# Mutations in a nanobody modelled against a DUF2017 domain-containing protein

Target, a DUF2017 domain-containing protein from Actinokineospora: MNEHPRGVARRLVAVTRGGAMDPRGPEGALDVLSGPDHRDRLSAVLRELVEATAGMMLCRADSADAEKAFVLDLRDEEGNPVVVDELDPPVRALVRALLAELNGRPEDTGFQLELALLDDPRFDPVDVLVLALLWTVGSIEWCEEHDAPTPGWLV

Starting nanobody (VHH), numbered sequentially rather than by an antibody scheme: QVQLVESGGGSVQAGGSLRLSCAASGYTSNITITAWFRQAPGKGDERVAVIRPLIGDTNYADSVKGRFTISQDNAKNTVYLQMNSLKPEDTALYYCASGRYNFRSLRFTNWGQGTQVTVSS

Modelled complex:
Amino acid sequence: MNEHPRGVARRLVAVTRGGAMDPRGPEGALDVLSGPDHRDRLSAVLRELVEATAGMMLCRADSADAEKAFVLDLRDEEGNPVVVDELDPPVRALVRALLAELNGRPEDTGFQLELALLDDPRFDPVDVLVLALLWTVGSIEWCEEHDAPTPGWLV
Amino acid sequence: QVQLVESGGGSVQAGGSLRLSCAASGYTSNITITAWFRQAPGKGDERVAVIRPLIGDTNYADSVKGRFTISQDNAKNTVYLQMNSLKPEDTALYYCASGRYNFRSLRFTNWGQGTQVTVSS
Repeated sequence: MNEHPRGVARRLVAVTRGGAMDPRGPEGALDVLSGPDHRDRLSAVLRELVEATAGMMLCRADSADAEKAFVLDLRDEEGNPVVVDELDPPVRALVRALLAELNGRPEDTGFQLELALLDDPRFDPVDVLVLALLWTVGSIEWCEEHDAPTPGWLV
Repeated sequence: QVQLVESGGGSVQAGGSLRLSCAASGYTSNITITAWFRQAPGKGDERVAVIRPLIGDTNYADSVKGRFTISQDNAKNTVYLQMNSLKPEDTALYYCASGRYNFRSLRFTNWGQGTQVTVSS
């Protein structure tokens, strides 16, 4: 049975936020991503997470001019700038997917998510999903701390 | 900044069991993924198990699925590999690796020295 990507994303966000561990583990939650179409289903889940994160980020930047292009100021733990082009390829693609969504370019979002999931033995697609989850959870936590709205389907 | 030390290796007869430990020290709060690898003589490295505690995910190589179990004790900063129904082909140097998610890389950044497992017929 194929679950809707939003349902999968919601469950993964809940697990990430609560830390609760089903004895069967979230491997059961990830089983819907198994099989020959798993890349397409994972891409759909990633898209939901990226869209939710972008939406929450746009609410944070409520004074931003809608016609301006968004940029991300990436910093490492020491505060040093991080150049997007120097990131590992799947991380770079995920960052660019977020930027595309922030700038209202959904066809570019999909393209970048396909790049993030390209078959490369150095990288596990599940790790791309975890990174996107961390962004979404961080955005939710910020919104809750500041009494800002979150997408109703997500929490 | 994170150091990984394996223990629990040794010799066992086929059908036996061993439990490996991967003890982490240093800035362990940054660890968000841990994996066990093995290298058998004349073969390349194989990732046998991975644990991703943030999403509660565990995954196994087909060659060990059903026989090996990865688990974590957060209080001890230790990841375990329970190896049951051992076979001679499980003979290898077993080592752990860890990392964390960030905007730079998805690669493992810390590697242990390894512990030898020898399974005799």

The target site combines nonpolar helical surfaces, including Pro90, Val91, Val130, Leu134 and Trp135, with the acidic residues Asp76, Glu77, Asp88, Asp124 and Asp127. The starting binder meets it mainly through CDR2 and CDR3, with framework Arg47 also contributing. All structures and effects described here come from computation, not experimental measurement. Each design is built on and compared with the best so far, called the working design.

## D57G

D57G in CDR2 reduces predicted binding. Binder Asp57 rests against target Leu30, and glycine removes that side chain while making the loop more flexible. Either change could matter, but the mutant cannot be placed reliably enough to tell. The starting sequence remains the working design.

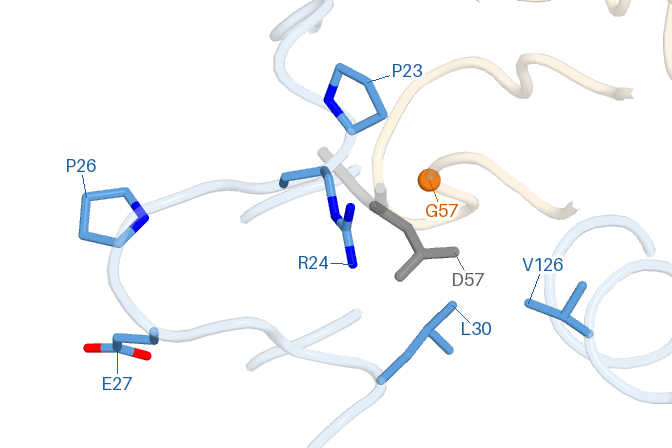
D57G near target Leu30 and Val126, with the old side chain in gray, the new residue in orange and the target in blue. In every panel, a dashed line is a polar contact in that particular model; the discussion ignores those that don't recur across predictions.

## F103E and S105D

The CDR3 pair F103E and S105D is strongly disfavored by the calculation. Binder Phe103 originally lies against target Leu74, Val95 and Trp135, while Ser105 hydrogen-bonds to target Asp88. The mutant's placement is uncertain, but one new carboxylate would face nonpolar residues and the other a like charge. Neither is kept.

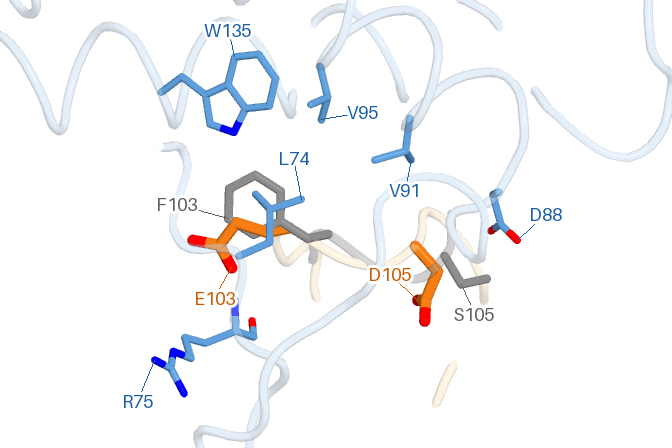
F103E and S105D with target Leu74, Asp88, Val95 and Trp135.

## G56D

With G56D in CDR2, predicted binding is improved. Gly56 has no consistent target contact, and Asp56 only grazes target Val15 and Met21. Elsewhere, binder Phe103 trades target Val95 and Trp135 for Val82, and binder Arg100 loses its packing against target Glu77. These contacts do not explain the gain. G56D enters the working design.

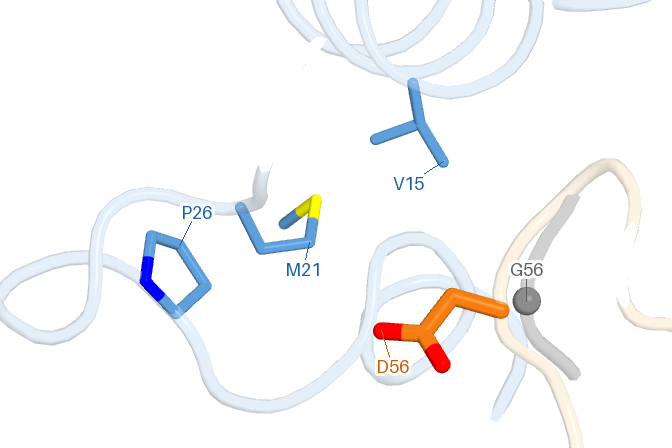
G56D beside target Val15, Met21 and Pro26.

## I33S and L106W

Predicted binding is reduced by I33S in CDR1 together with L106W in CDR3. Serine gives up the marginal contact of Ile33 with target Asp127. Trp106 retains the leucine's packing against target Pro90, Val91, Asp127 and Val128 and adds Phe123, but loses the backbone hydrogen bond to Asp88. The larger ring may displace the loop, although the mutations are not tested separately. Both are dropped.

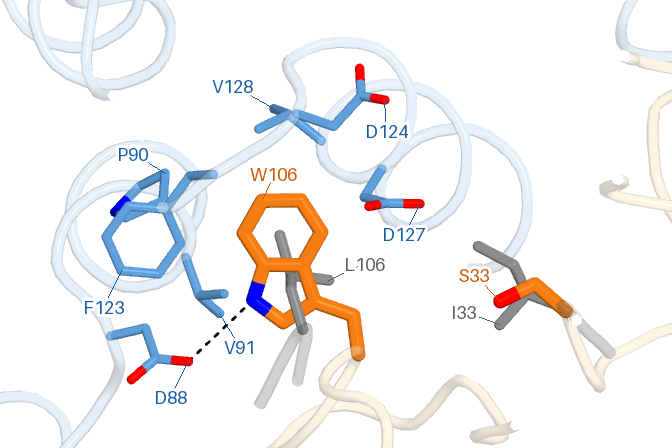
L106W and I33S with target Asp88, Pro90, Phe123 and Asp127.

## D56Y and Y101R

Combining D56Y in CDR2 with Y101R in CDR3 sharply reduces predicted binding. Tyr56 reaches target Val15 and Pro26. Arg101 replaces the tyrosine's hydrogen bond to target Asp127 with a salt bridge and keeps Val130, but no longer touches Leu134. The new contacts look favorable and offer no clear explanation for the loss. The working design stands.

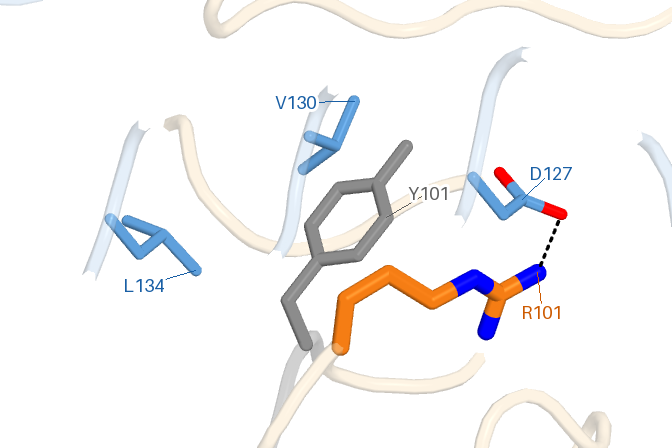
Y101R with target Asp127, Val130 and Leu134.

## N102L and S105G

The calculation strongly disfavors N102L with S105G, both in CDR3. Position 102 exchanges a faint contact with target Leu131 for a leucine against charged Glu77. Gly105 cannot make the serine's hydrogen bond to target Asp88, and neighboring binder Leu106 loses both its backbone bond to Asp88 and its contact with Val91. A loosened loop is a plausible cause, and the pair is discarded.

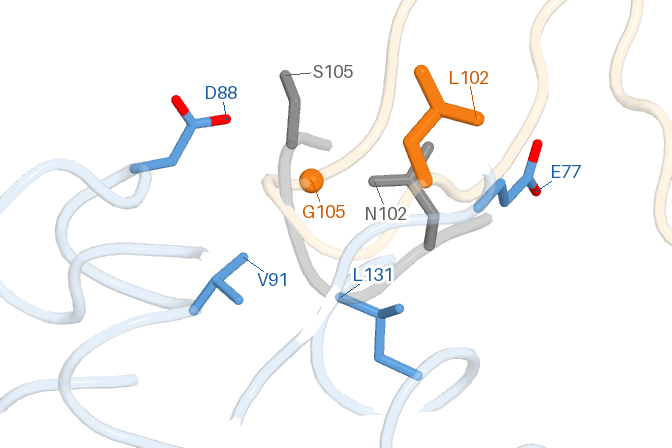
S105G and N102L with target Glu77, Asp88, Val91 and Leu131.

## N30R and F108Y

N30R in CDR1 and F108Y in CDR3 together improve predicted binding. Asn30 has no lasting contact, whereas the longer Arg30 hydrogen-bonds to the backbone of target Val15 and Thr16. Position 108 makes no steady contact with either side chain. Binder Leu54 also gains target Thr16, and Phe103 returns from Val82 to Trp135. The new hydrogen bonding may explain the gain, though its effect is not isolated. Both mutations are carried forward.

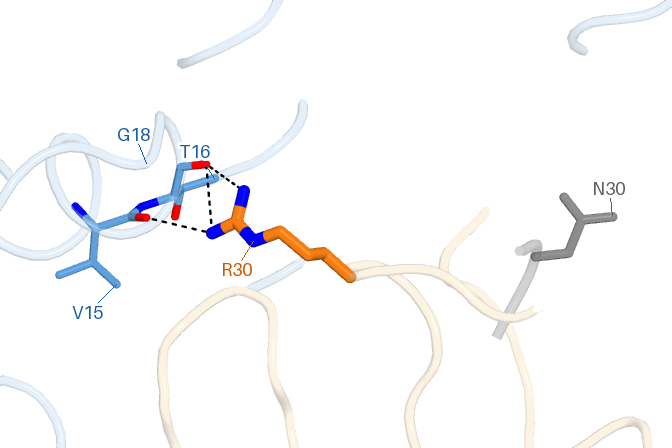
N30R near target Val15, Thr16 and Gly18, with the old binder overlaid on the new pose.

## S105N and L106I

Predicted binding falls steeply with S105N and L106I in CDR3. Asn105 only brushes target Asp88 and Val91, without the serine's hydrogen bond. Ile106 preserves the backbone bond to Asp88 and trades target Val128 for Phe123 and Leu131, while binder Asp57 leaves target Leu30. These chemically conservative mutations may fit the loop poorly, and neither is retained.

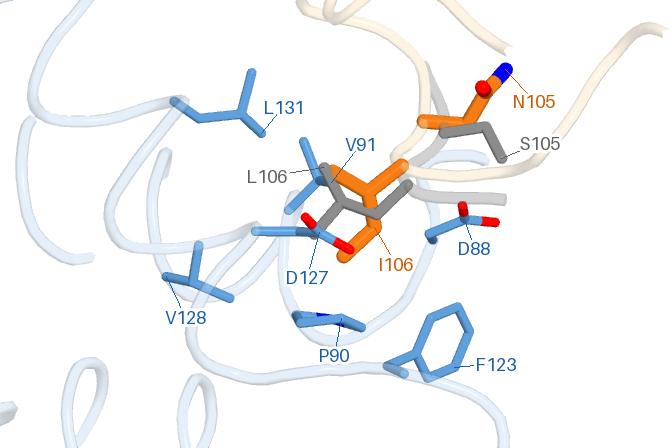
L106I and S105N with target Asp88, Val91, Phe123, Val128 and Leu131.

## Y101P and F103I

The CDR3 mutations Y101P and F103I are favored by the calculation. Pro101 keeps only target Val130, giving up the tyrosine's contacts with Asp127 and Leu134. Where Phe103 lies against target Trp135 alone, Ile103 also reaches Leu74, Asp76, Val82 and Leu87.

The surrounding loop adjusts. Binder Arg104 gains packing against target Asp76 and a hydrogen bond to the Pro81 backbone, and binder Leu106 gains target Leu131. Binder residues 104 to 106 all lose their hydrogen bonds to Asp88. Better nonpolar packing, perhaps supported by the rigid proline, appears to outweigh those losses. Both mutations join the working design.

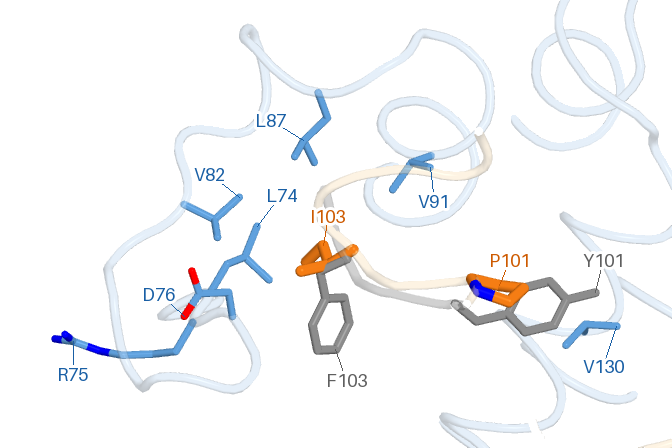
F103I and Y101P with target Leu74, Asp76, Val82, Leu87 and Val130.

## I55V and R104G

A large reduction in predicted binding follows I55V in CDR2 with R104G in CDR3. The shorter Val55 touches target Leu30 and Val130 instead of Leu12. Gly104 forfeits the arginine's salt bridge to target Asp76, hydrogen bond to Pro81 and packing against Val82. Binder Ile103 also loses Asp76 and Val82, suggesting that the arginine helps seat its neighbor. The pair is set aside.

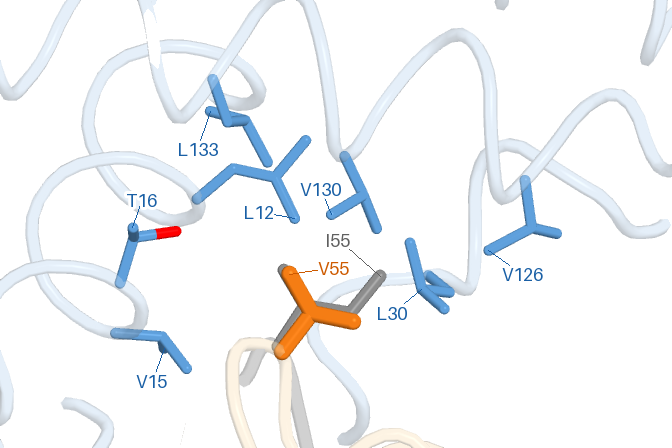
I55V with target Leu12, Leu30 and Val130.

## N102K

N102K in CDR3 is disfavored by the calculation. Asn102 lightly touches target Glu77, Val91 and Leu131, while lysine lies against Glu77 without forming a salt bridge. Binder Ile103 gains a backbone hydrogen bond to Glu77 but loses Val82. The added charge may not compensate for that disturbed packing, and Asn102 stays.

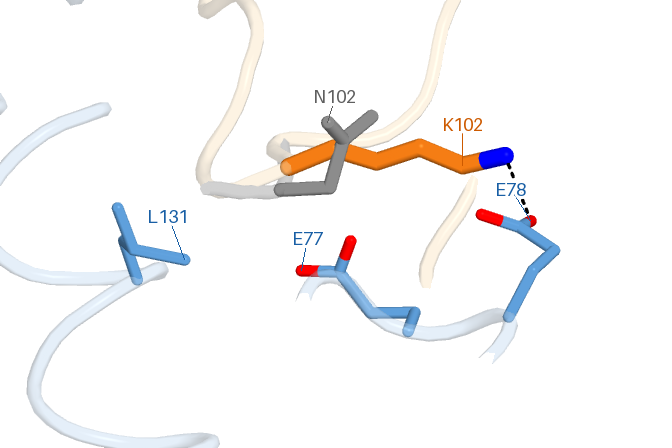
N102K with target Glu77, Glu78 and Leu131.

## L54H and D56W

In CDR2, L54H with D56W reduces predicted binding. His54 keeps target Thr16 but shifts from Leu134 to Val130. Trp56 meets target Pro23 in place of the aspartate's light contacts with Val15 and Met21. A polar ring may suit the surface near Leu134 less well than leucine, although either mutation could be responsible. Neither is adopted.

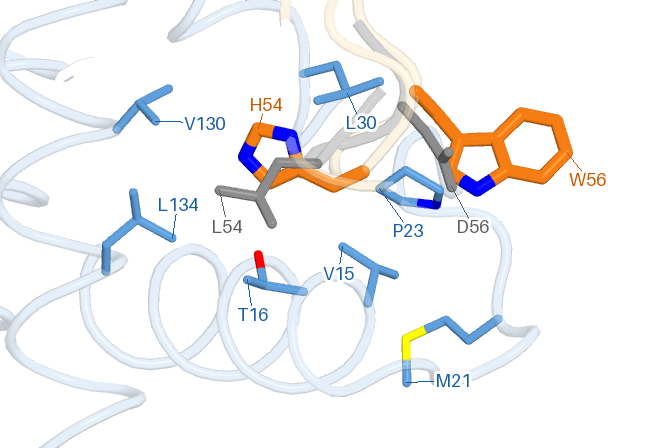
L54H and D56W with target Thr16, Met21, Pro23, Val130 and Leu134.

## R30Y and S105H

Predicted binding is greatly reduced by R30Y in CDR1 with S105H in CDR3. Tyr30 has no steady contact, so the hydrogen bonding to the backbone of target Val15 and Thr16 disappears. His105, like the serine at this stage, only skims target Asp88. Binder Leu106 loses target Leu131, and Arg107 loses Phe123. Both loops may contribute to the decline, and the working design is kept.

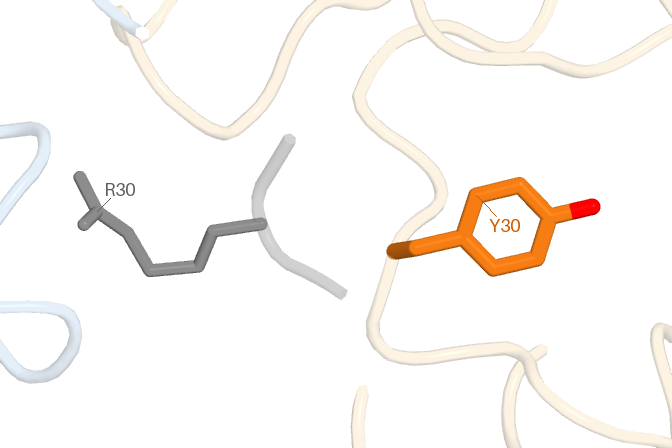
R30Y with the old binder overlaid on the new pose and no target residue near enough to draw.

## R104W

On its own, R104W in CDR3 reduces predicted binding. Tryptophan preserves contact with target Val82 but loses the salt bridge to Asp76 and the hydrogen bond to Pro81. Binder Leu106 regains its backbone bond to target Asp88, evidently without making up the difference. This suggests that bulk cannot replace the arginine's polar interactions, and Arg104 is retained.

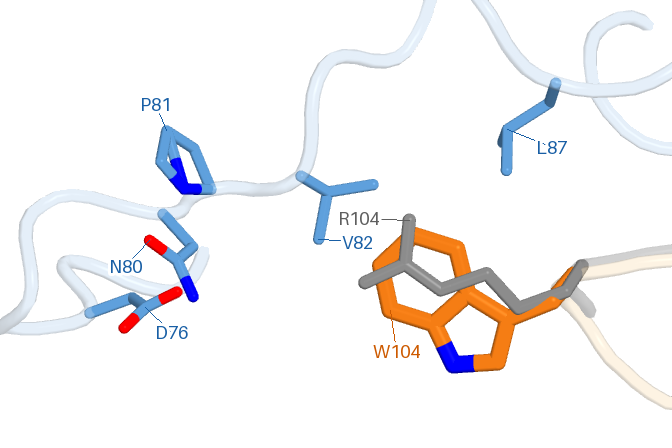
R104W with target Asp76, Pro81 and Val82.

## L54Y

The single CDR2 mutation L54Y is heavily disfavored by the calculation. Leu54 spans target Thr16 and Leu134, whereas tyrosine touches only Val130. Binder Leu106 also loses target Val128. As with histidine, a flat ring seems unable to take the place of the branched aliphatic side chain, so leucine stays.

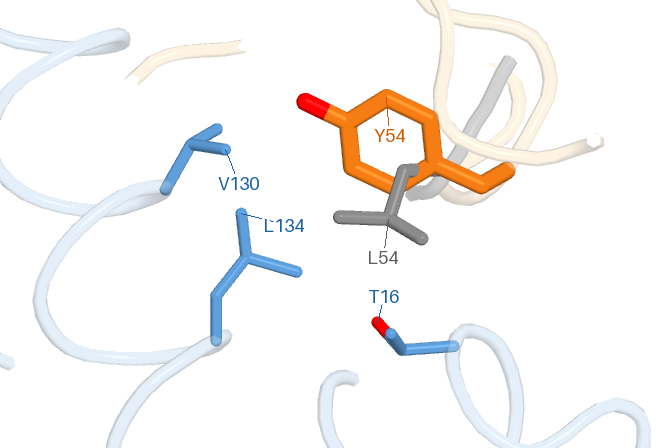
L54Y with target Thr16, Val130 and Leu134.

## I103V and R104G

Together, I103V and R104G in CDR3 reduce predicted binding. Val103 keeps target Leu87 and gains Val91, but loses Leu74, Asp76, Val82 and Trp135. Gly104 is left with only a trace of contact with target Asp76. Shortening both side chains probably leaves this region underfilled, and neither mutation is kept.

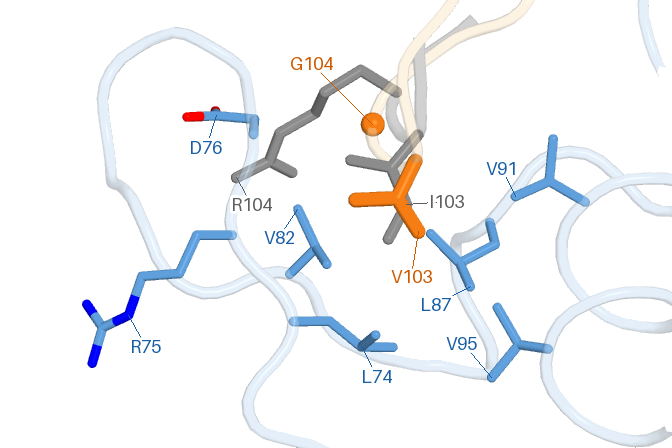
I103V and R104G with target Leu74, Asp76, Val82, Leu87 and Val91.

## The final design and what the predictions favor

The best design overall carries N30R, G56D, Y101P, F103I and F108Y. Its predicted binding is greatly improved over the start, and its interface is modelled with confidence.

Final sequence: QVQLVESGGGSVQAGGSLRLSCAASGYTSRITITAWFRQAPGKGDERVAVIRPLIDDTNYADSVKGRFTISQDNAKNTVYLQMNSLKPEDTALYYCASGRPNIRSLRYTNWGQGTQVTVSS

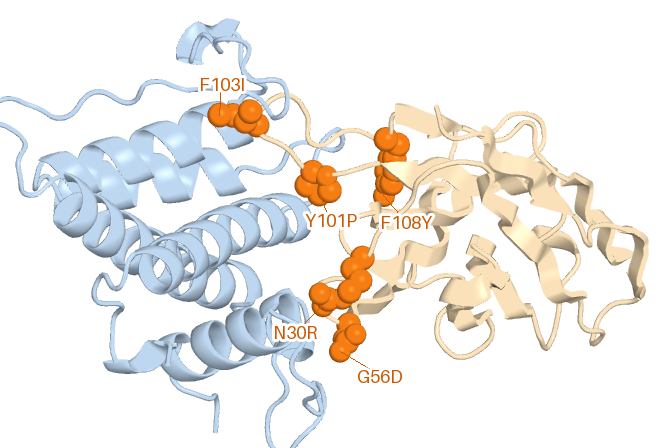
The final complex, with the target in pale blue, the binder in pale orange and the mutated side chains as orange spheres.

The predictions favor aliphatic binder residues on the target's nonpolar patches: Leu54 between Thr16 and Leu134, Ile103 among Leu74, Val82, Leu87 and Trp135, and Leu106 against Pro90, Val91, Val128 and Leu131. Binder Ile31, Ile55 and Pro101 add contacts with target Leu134, Leu12 and Val130, respectively.

Arginines supply the main polar interactions. Binder Arg104 pairs with target Asp76, and Arg30 reaches the backbone of Val15 and Thr16. Binder Arg47 pairs with target Asp124, Arg52 with Asp124 and Asp127, Arg100 with Glu77, and Arg107 with Asp88, though these positions are never mutated. Aspartate is favored over glycine at binder positions 56 and 57, for reasons that remain unclear.

The calculations argue against rings at binder position 54, removing Arg104 and placing lysine at 102. Designs with aromatic residues at 56, acidic residues at 103 and 105, or any other tested replacement of Ser105 or Leu106 are also disfavored, but that evidence comes only from paired mutations.